Target, an FeS cluster biogenesis domain-containing protein from Heliomicrobium: MQWVIDEDIRPTLAERGDVFTVELTRICASGGCSCVDIYYPVLRPGLPDQPEYYLTGQAEGFTIHYPRVLQLIDADQPAQVKKAGRWSNGEFDVENVRVL

Starting binder, a 93-residue minibinder: NSVRGVTRILTPEEAARVLEPHPSFGKEDFEGKYYVVDLVITYEEDGEEREVSLLLLVPKDQDIEAVVAAIVSQFAEKLGSEDVTYEYIVFEQ

Co-folded model of the target and the binder:
């Protein structure tokens, strides 16, 4: 899996480190009747706690550990790290990836 | 703005990945209690197309289409925008 980091966030990423992990973060969304478990990828600095579940990618001097279950949405494009959008509570979003 | 969901039979390789334990998933999450739904939401922010990939565990007694629509509606409300499109795939166990 190829990784690309959007150029405008590289200085901010470098302030956090040169090794990152994509975690599948669980939230519970209320869909009216009941809580639905939602999992989505979130980038954090550091090594994974259980590395046997992860693969390793490289992007412009950064190391990215990502779950073995992660796939590209568009296989002709790299996975991307971008500035977090308005919906996100983090600093960075991961795009062109899905679980399964 | 909706794109129809597609139900398909998992390949053995896909099933092994979905059923493989991951630190973020409980083992019981895949024991036939849920539909596994892959939802991709596309939206515009600052003139740029953005996307969010979500994996949903939808209890089998719920209407998948209604659950997806509700989640997308909450997303659109948080964005303050109706320029939201989505696509989803349903994996049956």

The site centered on the target strand carrying Asp37 to Tyr40, which paired with the binder's fourth strand. Around it lay the target's Leu24, the loop holding Trp87, and the tail from Asp93 to Leu100. Nothing here was made or tested: all structures and binding effects are predictions.

## Design 1: positions 50 and 78

Glutamate went in place of the binder's Arg50, which formed salt bridges with target Asp93 and Glu95, and phenylalanine in place of Lys78, which lay against target Trp87 and hydrogen-bonded to its backbone. When both were introduced, predicted binding declined sharply.

Glu50 paired with target Lys82 but faced the like-charged Glu95, while Phe78 kept the packing without the hydrogen bond. Either substitution could have been responsible.

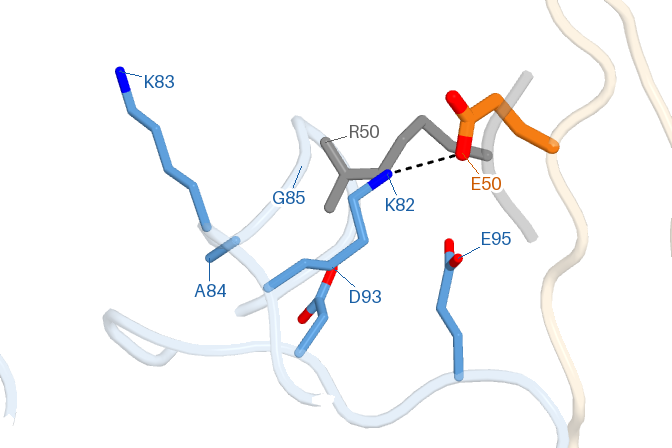
Glutamate in place of Arg50 near target Lys82, Asp93 and Glu95, with the old side chain gray, the new orange and target residues blue. Dashes in these pictures mark polar contacts in a single prediction; a bond that most other predictions lack is treated as absent in the text.

## Design 2: position 21

Tryptophan went in place of the binder's Pro21, which only grazed target Tyr53. The modelled effect on complex formation was negligible.

The ring reached target Leu24, Tyr39, Val69 and Val99, but the binder's Arg17 and His22 lost packing, perhaps cancelling any benefit.

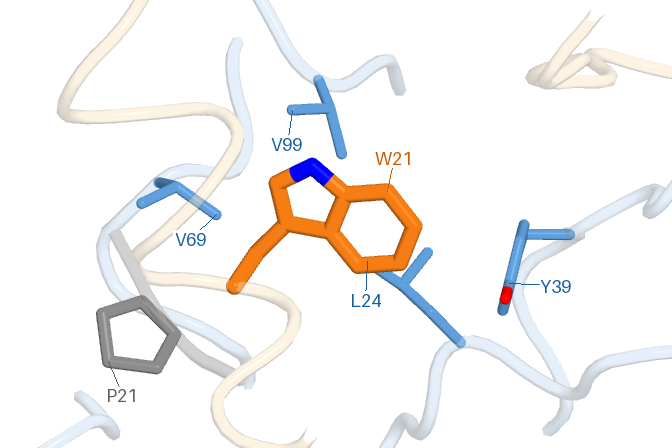
Tryptophan in place of Pro21, old binder overlaid on the new pose, with target Leu24, Tyr39, Val69 and Val99.

## Design 3: positions 55 and 91

Proline went in place of the binder's Leu55, which paired backbone to backbone with target Tyr39, and methionine in place of Phe91, which brushed target Leu100. Under these substitutions, predicted affinity fell steeply.

No reliable pose emerged. Proline lacks a backbone NH and probably broke the strand pairing, though it was not tried alone.

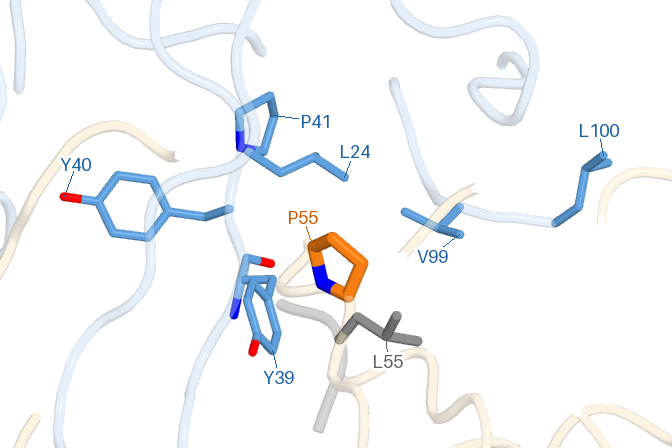
Proline in place of Leu55, with target Tyr39, Val99 and Leu100.

## Design 4: positions 52 and 78

Isoleucine went in place of the binder's Val52 and arginine in place of Lys78, both of which rested on target Trp87. The pair was predicted to favor complex formation, and this became the best design so far.

Both still touched Trp87, and Arg78 kept the hydrogen bond to its backbone. Larger side chains may have covered the ring better, but their contributions could not be separated.

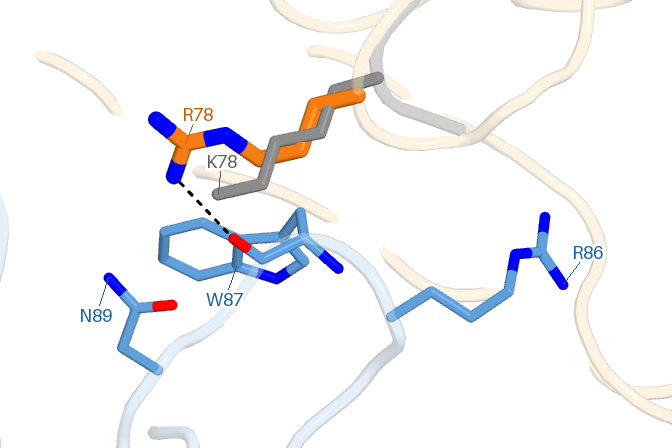
Arginine in place of Lys78, with target Arg86, Trp87 and Asn89.

## Design 5: position 45

Glutamine went in place of the binder's Glu45, which touched target Gly85 and formed a salt bridge with Arg86. With it, the binder was predicted to match the best design so far, which was retained.

Gln45 kept the packing and a hydrogen bond to the target's Arg86 backbone, suggesting the charge was dispensable.

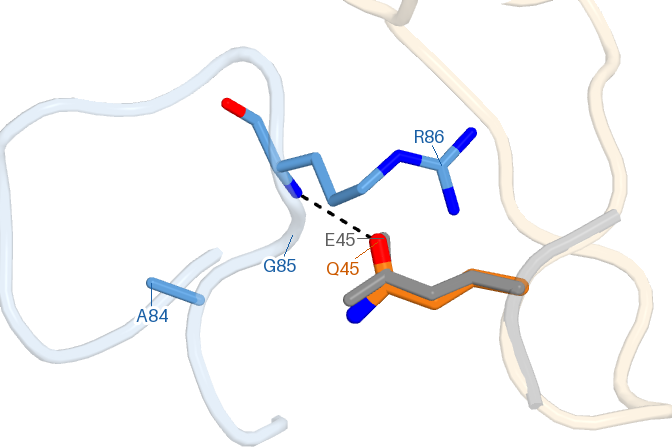
Glutamine in place of Glu45, with target Ala84, Gly85 and Arg86.

## Design 6: positions 48 and 70

Proline went in place of the binder's Glu48, a salt-bridge partner of target Lys82, and asparagine in place of Ala70, which sat against target Gly31. Swapped in together, they impaired modelled binding.

Pro48 made no lasting contact, and Asn70 only skimmed target Ala29 and Ser30. The lost ion pair or the lost close fit could explain the decline.

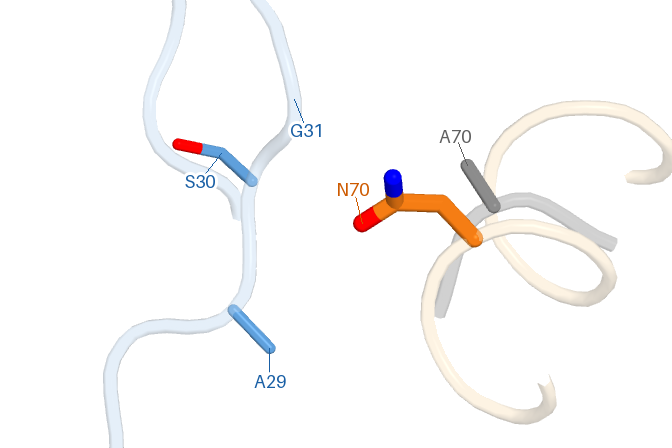
Asparagine in place of Ala70, with target Ala29, Ser30 and Gly31.

## Design 7: position 25

Leucine went in place of the binder's Phe25, which nestled against target Leu24, Tyr39 and Val99. When it was introduced, predicted binding held steady, and it was not kept.

Leu25 reached the same residues, so an aromatic ring seemed unnecessary.

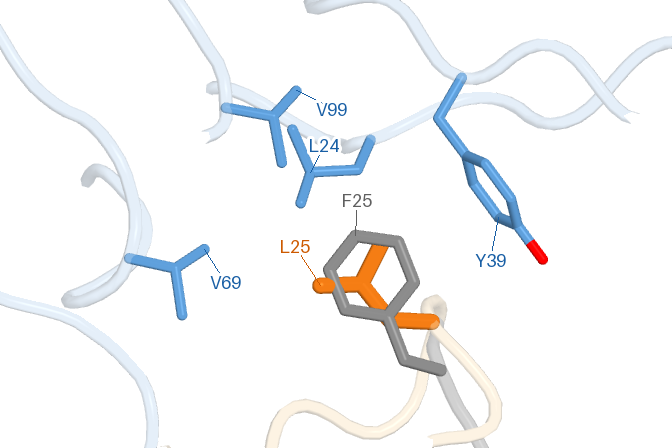
Leucine in place of Phe25, with target Leu24, Tyr39 and Val99.

## Design 8: position 25

Tyrosine went in place of the binder's Phe25 on that same nonpolar patch. This made no clear difference to computed complex formation, and phenylalanine stayed.

Tyr25 touched target Leu24 and Tyr39 but not Val99, a contact that apparently mattered little.

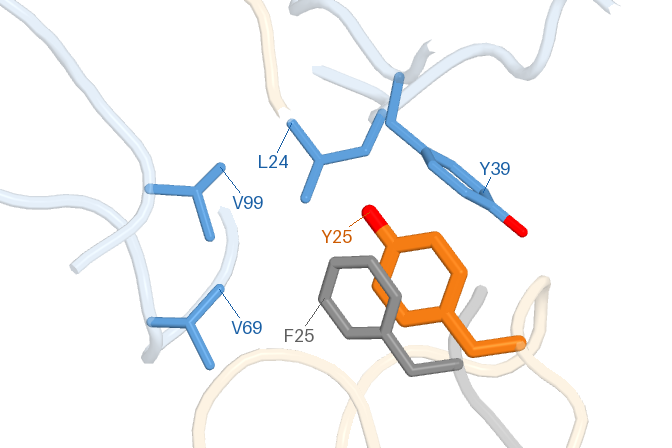
Tyrosine in place of Phe25, with target Leu24, Tyr39 and Val99.

## Design 9: position 17

Glutamine went in place of the binder's Arg17, which leaned on target Gln71. Under this substitution, expected affinity was about the same, and arginine was retained.

Gln17 had no consistent partner, so the Gln71 contact was probably worth little.

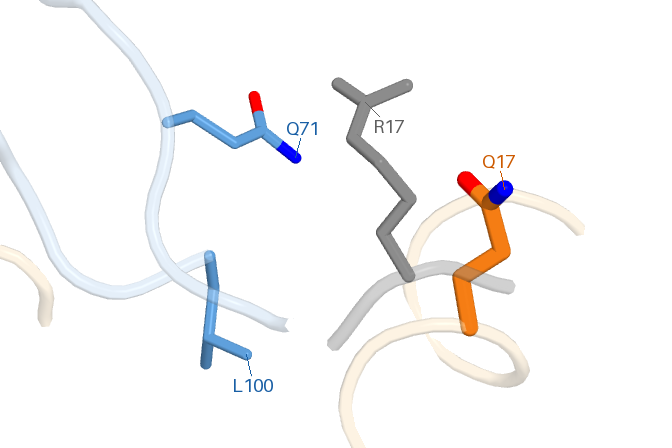
Glutamine in place of Arg17, with target Gln71 and Leu100.

## Design 10: positions 21 and 51

Alanine went in place of the binder's Pro21, which grazed target Tyr53 and Val69, and glutamine in place of Glu51, which lay against target Glu95 and hydrogen-bonded to the Asn96 backbone. The model indicated that they favored complex formation, and both were carried forward.

Gln51 kept those contacts without the charge repulsion. Ala21 met target Val99, and the binder's Arg17 now hydrogen-bonded to that residue's backbone. Either charge relief or a resettled first helix may have helped.

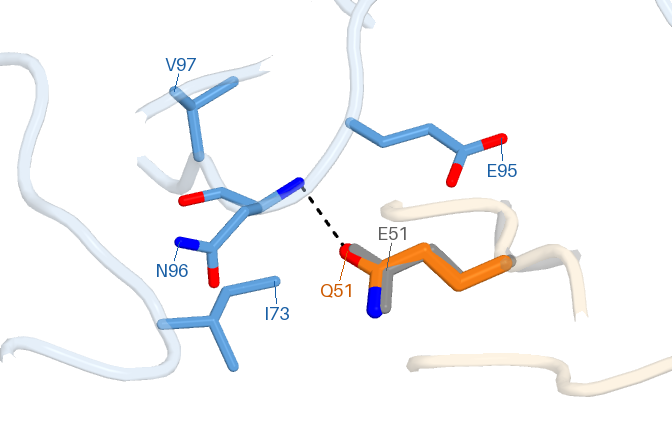
Glutamine in place of Glu51, with target Glu95, Asn96 and Val97.

## Design 11: positions 43 and 50

Valine went in place of the binder's Tyr43, which packed against and hydrogen-bonded to target Trp87, and tyrosine in place of Arg50, the partner of target Asp93 and Glu95. With both, the binder was predicted to underperform the best design so far.

Val43 lost steady contact, and Tyr50 lay against target Lys82 and Trp87 with no salt bridges. The binder's Glu45 also let go of the target loop, so several losses could have contributed.

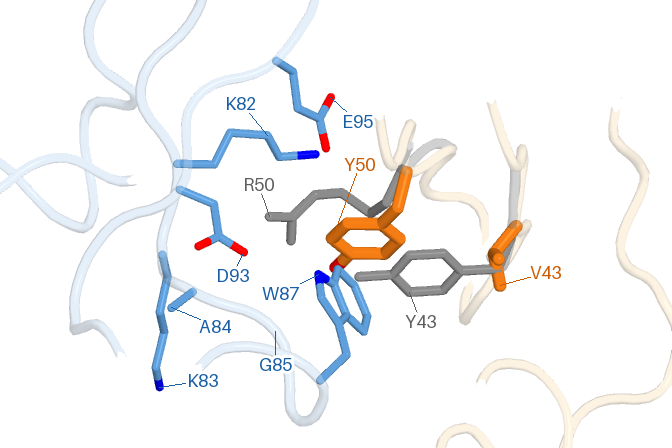
Valine in place of Tyr43 and tyrosine in place of Arg50, with target Lys82, Trp87, Asp93 and Glu95.

## Design 12: position 17

Leucine went in place of the binder's Arg17, which now touched target Val69 and hydrogen-bonded to the Val99 backbone. Swapped in, it weakened predicted binding.

Leu17 hardly reached target Val69 or Leu100, and the binder's Glu20 and Ala21 lost packing. Glutamine had been tolerated before the Val99 hydrogen bond appeared, so arginine's value may have depended on the helix's new seating.

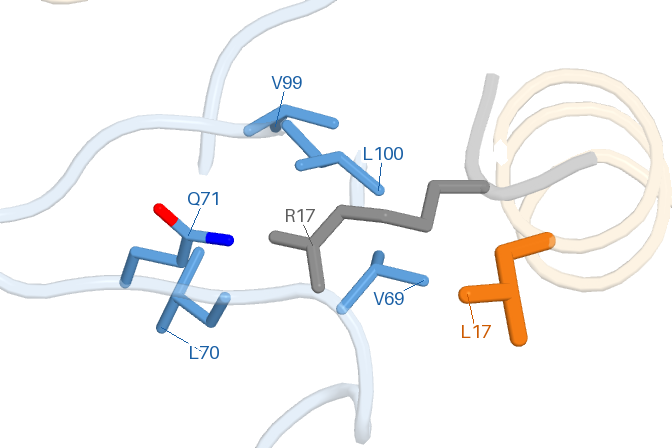
Leucine in place of Arg17, with target Val69, Val99 and Leu100.

## Design 13: position 22

Leucine went in place of the binder's His22, which rested on target Tyr39. When it was introduced, computed binding improved, giving a new best design so far.

Leu22 touched both Tyr39 and Leu24 of the target, and possibly fitted this patch better than the histidine ring.

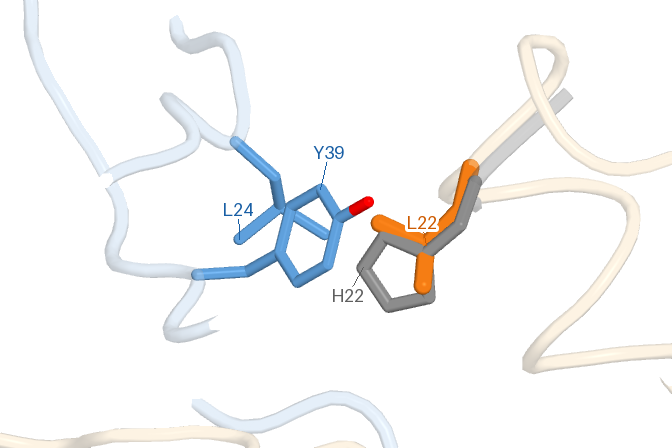
Leucine in place of His22, with target Leu24 and Tyr39.

## Design 14: position 22

Aspartate went in place of the binder's Leu22, which contacted target Leu24 and Tyr39. Predicted complex formation was essentially unchanged, and leucine stayed.

Asp22 formed a salt bridge with target Arg26 and a hydrogen bond with Tyr39. These polar contacts apparently made up for the lost Leu24 packing.

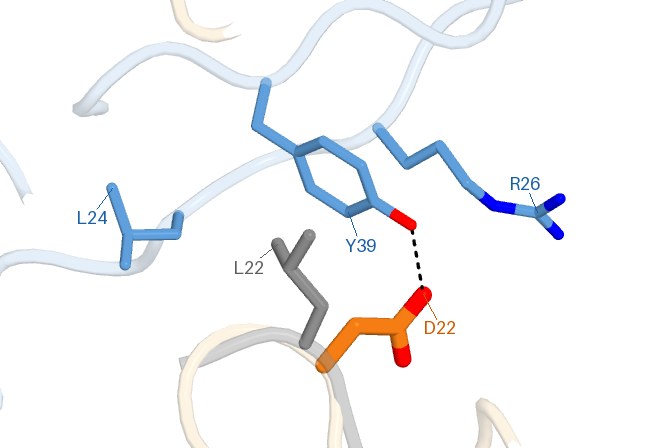
Aspartate in place of Leu22, with target Leu24, Arg26 and Tyr39.

## Design 15: positions 22 and 62

Phenylalanine went in place of the binder's Leu22, on target Leu24 and Tyr39, and arginine in place of Gln62, which hydrogen-bonded to target Ser34. Under the pair, modelled affinity went down.

Phe22 touched only Tyr39, with none of aspartate's polar compensation, and Arg62 lost the hydrogen bond. Either could have accounted for the drop.

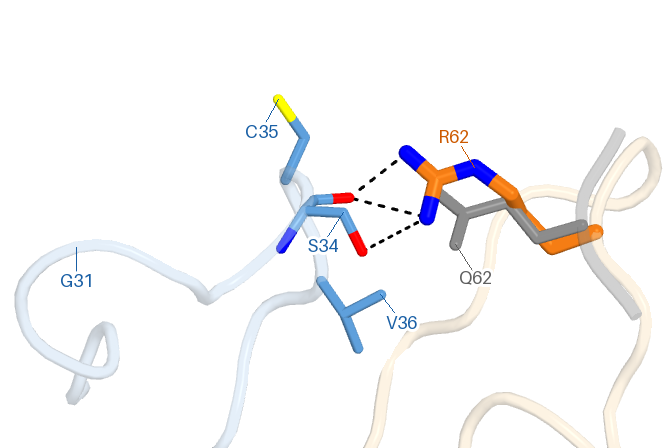
Arginine in place of Gln62, with target Ser34, Cys35 and Val36.

## Design 16: position 38

Serine went in place of the binder's Asp38, which formed a salt bridge with target Arg98. The substitution was predicted to favor complex formation and was carried forward.

Ser38 hydrogen-bonded to target Arg98 and to the backbone of Val99 and Leu100, and packed against Leu100. A small hydroxyl side chain probably let the target's tail settle closer, outweighing the lost ion pair.

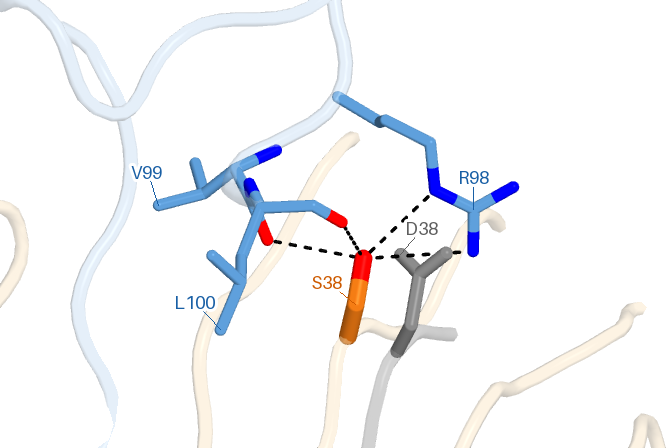
Serine in place of Asp38, with target Arg98, Val99 and Leu100.

## Design 17: position 38

Arginine went in place of the binder's Ser38, which held target Arg98, Val99 and Leu100. With it, the binder was predicted to fall short of the best design so far.

Arg38 kept a hydrogen bond to the target's Leu100 backbone but lost the others and sat against Arg98. Bulk and like charge were the likely causes.

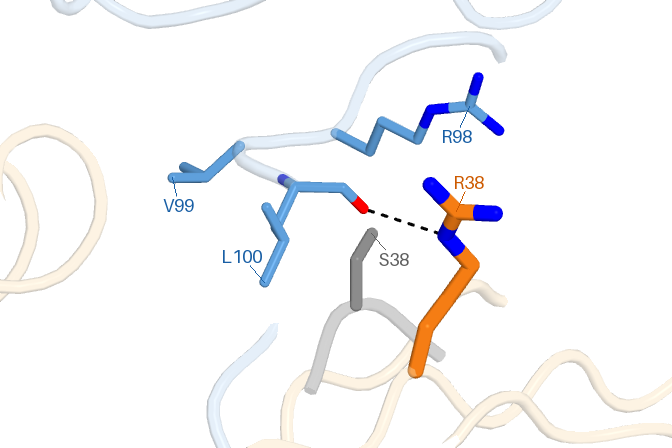
Arginine in place of Ser38, with target Arg98, Val99 and Leu100.

## What the predictions favor

Design 16 was the best overall, with a confidently modelled interface and far better predicted binding than the start. It carried Ala21, Leu22, Ser38, Gln51, Ile52 and Arg78.

Final binder: NSVRGVTRILTPEEAARVLEALPSFGKEDFEGKYYVVSLVITYEEDGEERQISLLLLVPKDQDIEAVVAAIVSQFAERLGSEDVTYEYIVFEQ

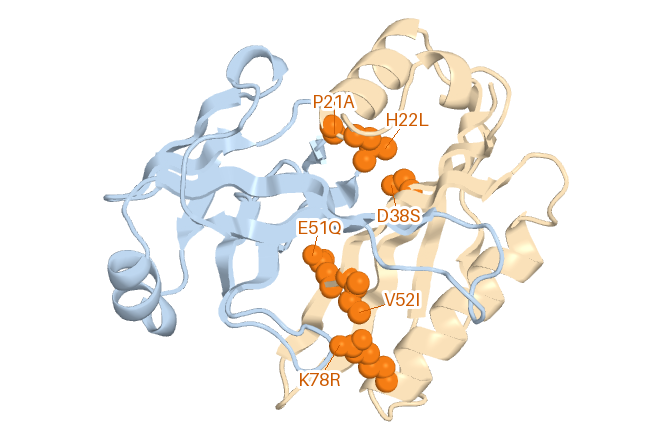
The final complex, target pale blue and binder pale orange, with side chains that differ from the start as orange spheres.

The predictions favored an intact binder strand, with Leu55 and Leu57 paired to target Tyr39 and Asp37. They also favored enclosing target Trp87 with the binder's Tyr43, Ile52, Phe75, Arg78 and Leu79. Facing target Asp93 and Glu95, the preferred arrangement was a positive residue at binder position 50 and a neutral amide at 51, though that evidence came from paired substitutions.

Single substitutions supported a small hydrogen-bonding residue at binder position 38, arginine over leucine at 17, and either leucine or aspartate at 22, beside target Tyr39. Positions 25 and 45 tolerated conservative changes.

The things to avoid were a bulky positive residue beside target Arg98 and, less cleanly shown, proline in the pairing strand or loss of the binder's Arg50 salt bridges. Extra contacts alone, as with the binder's Trp21, did not ensure better predicted binding.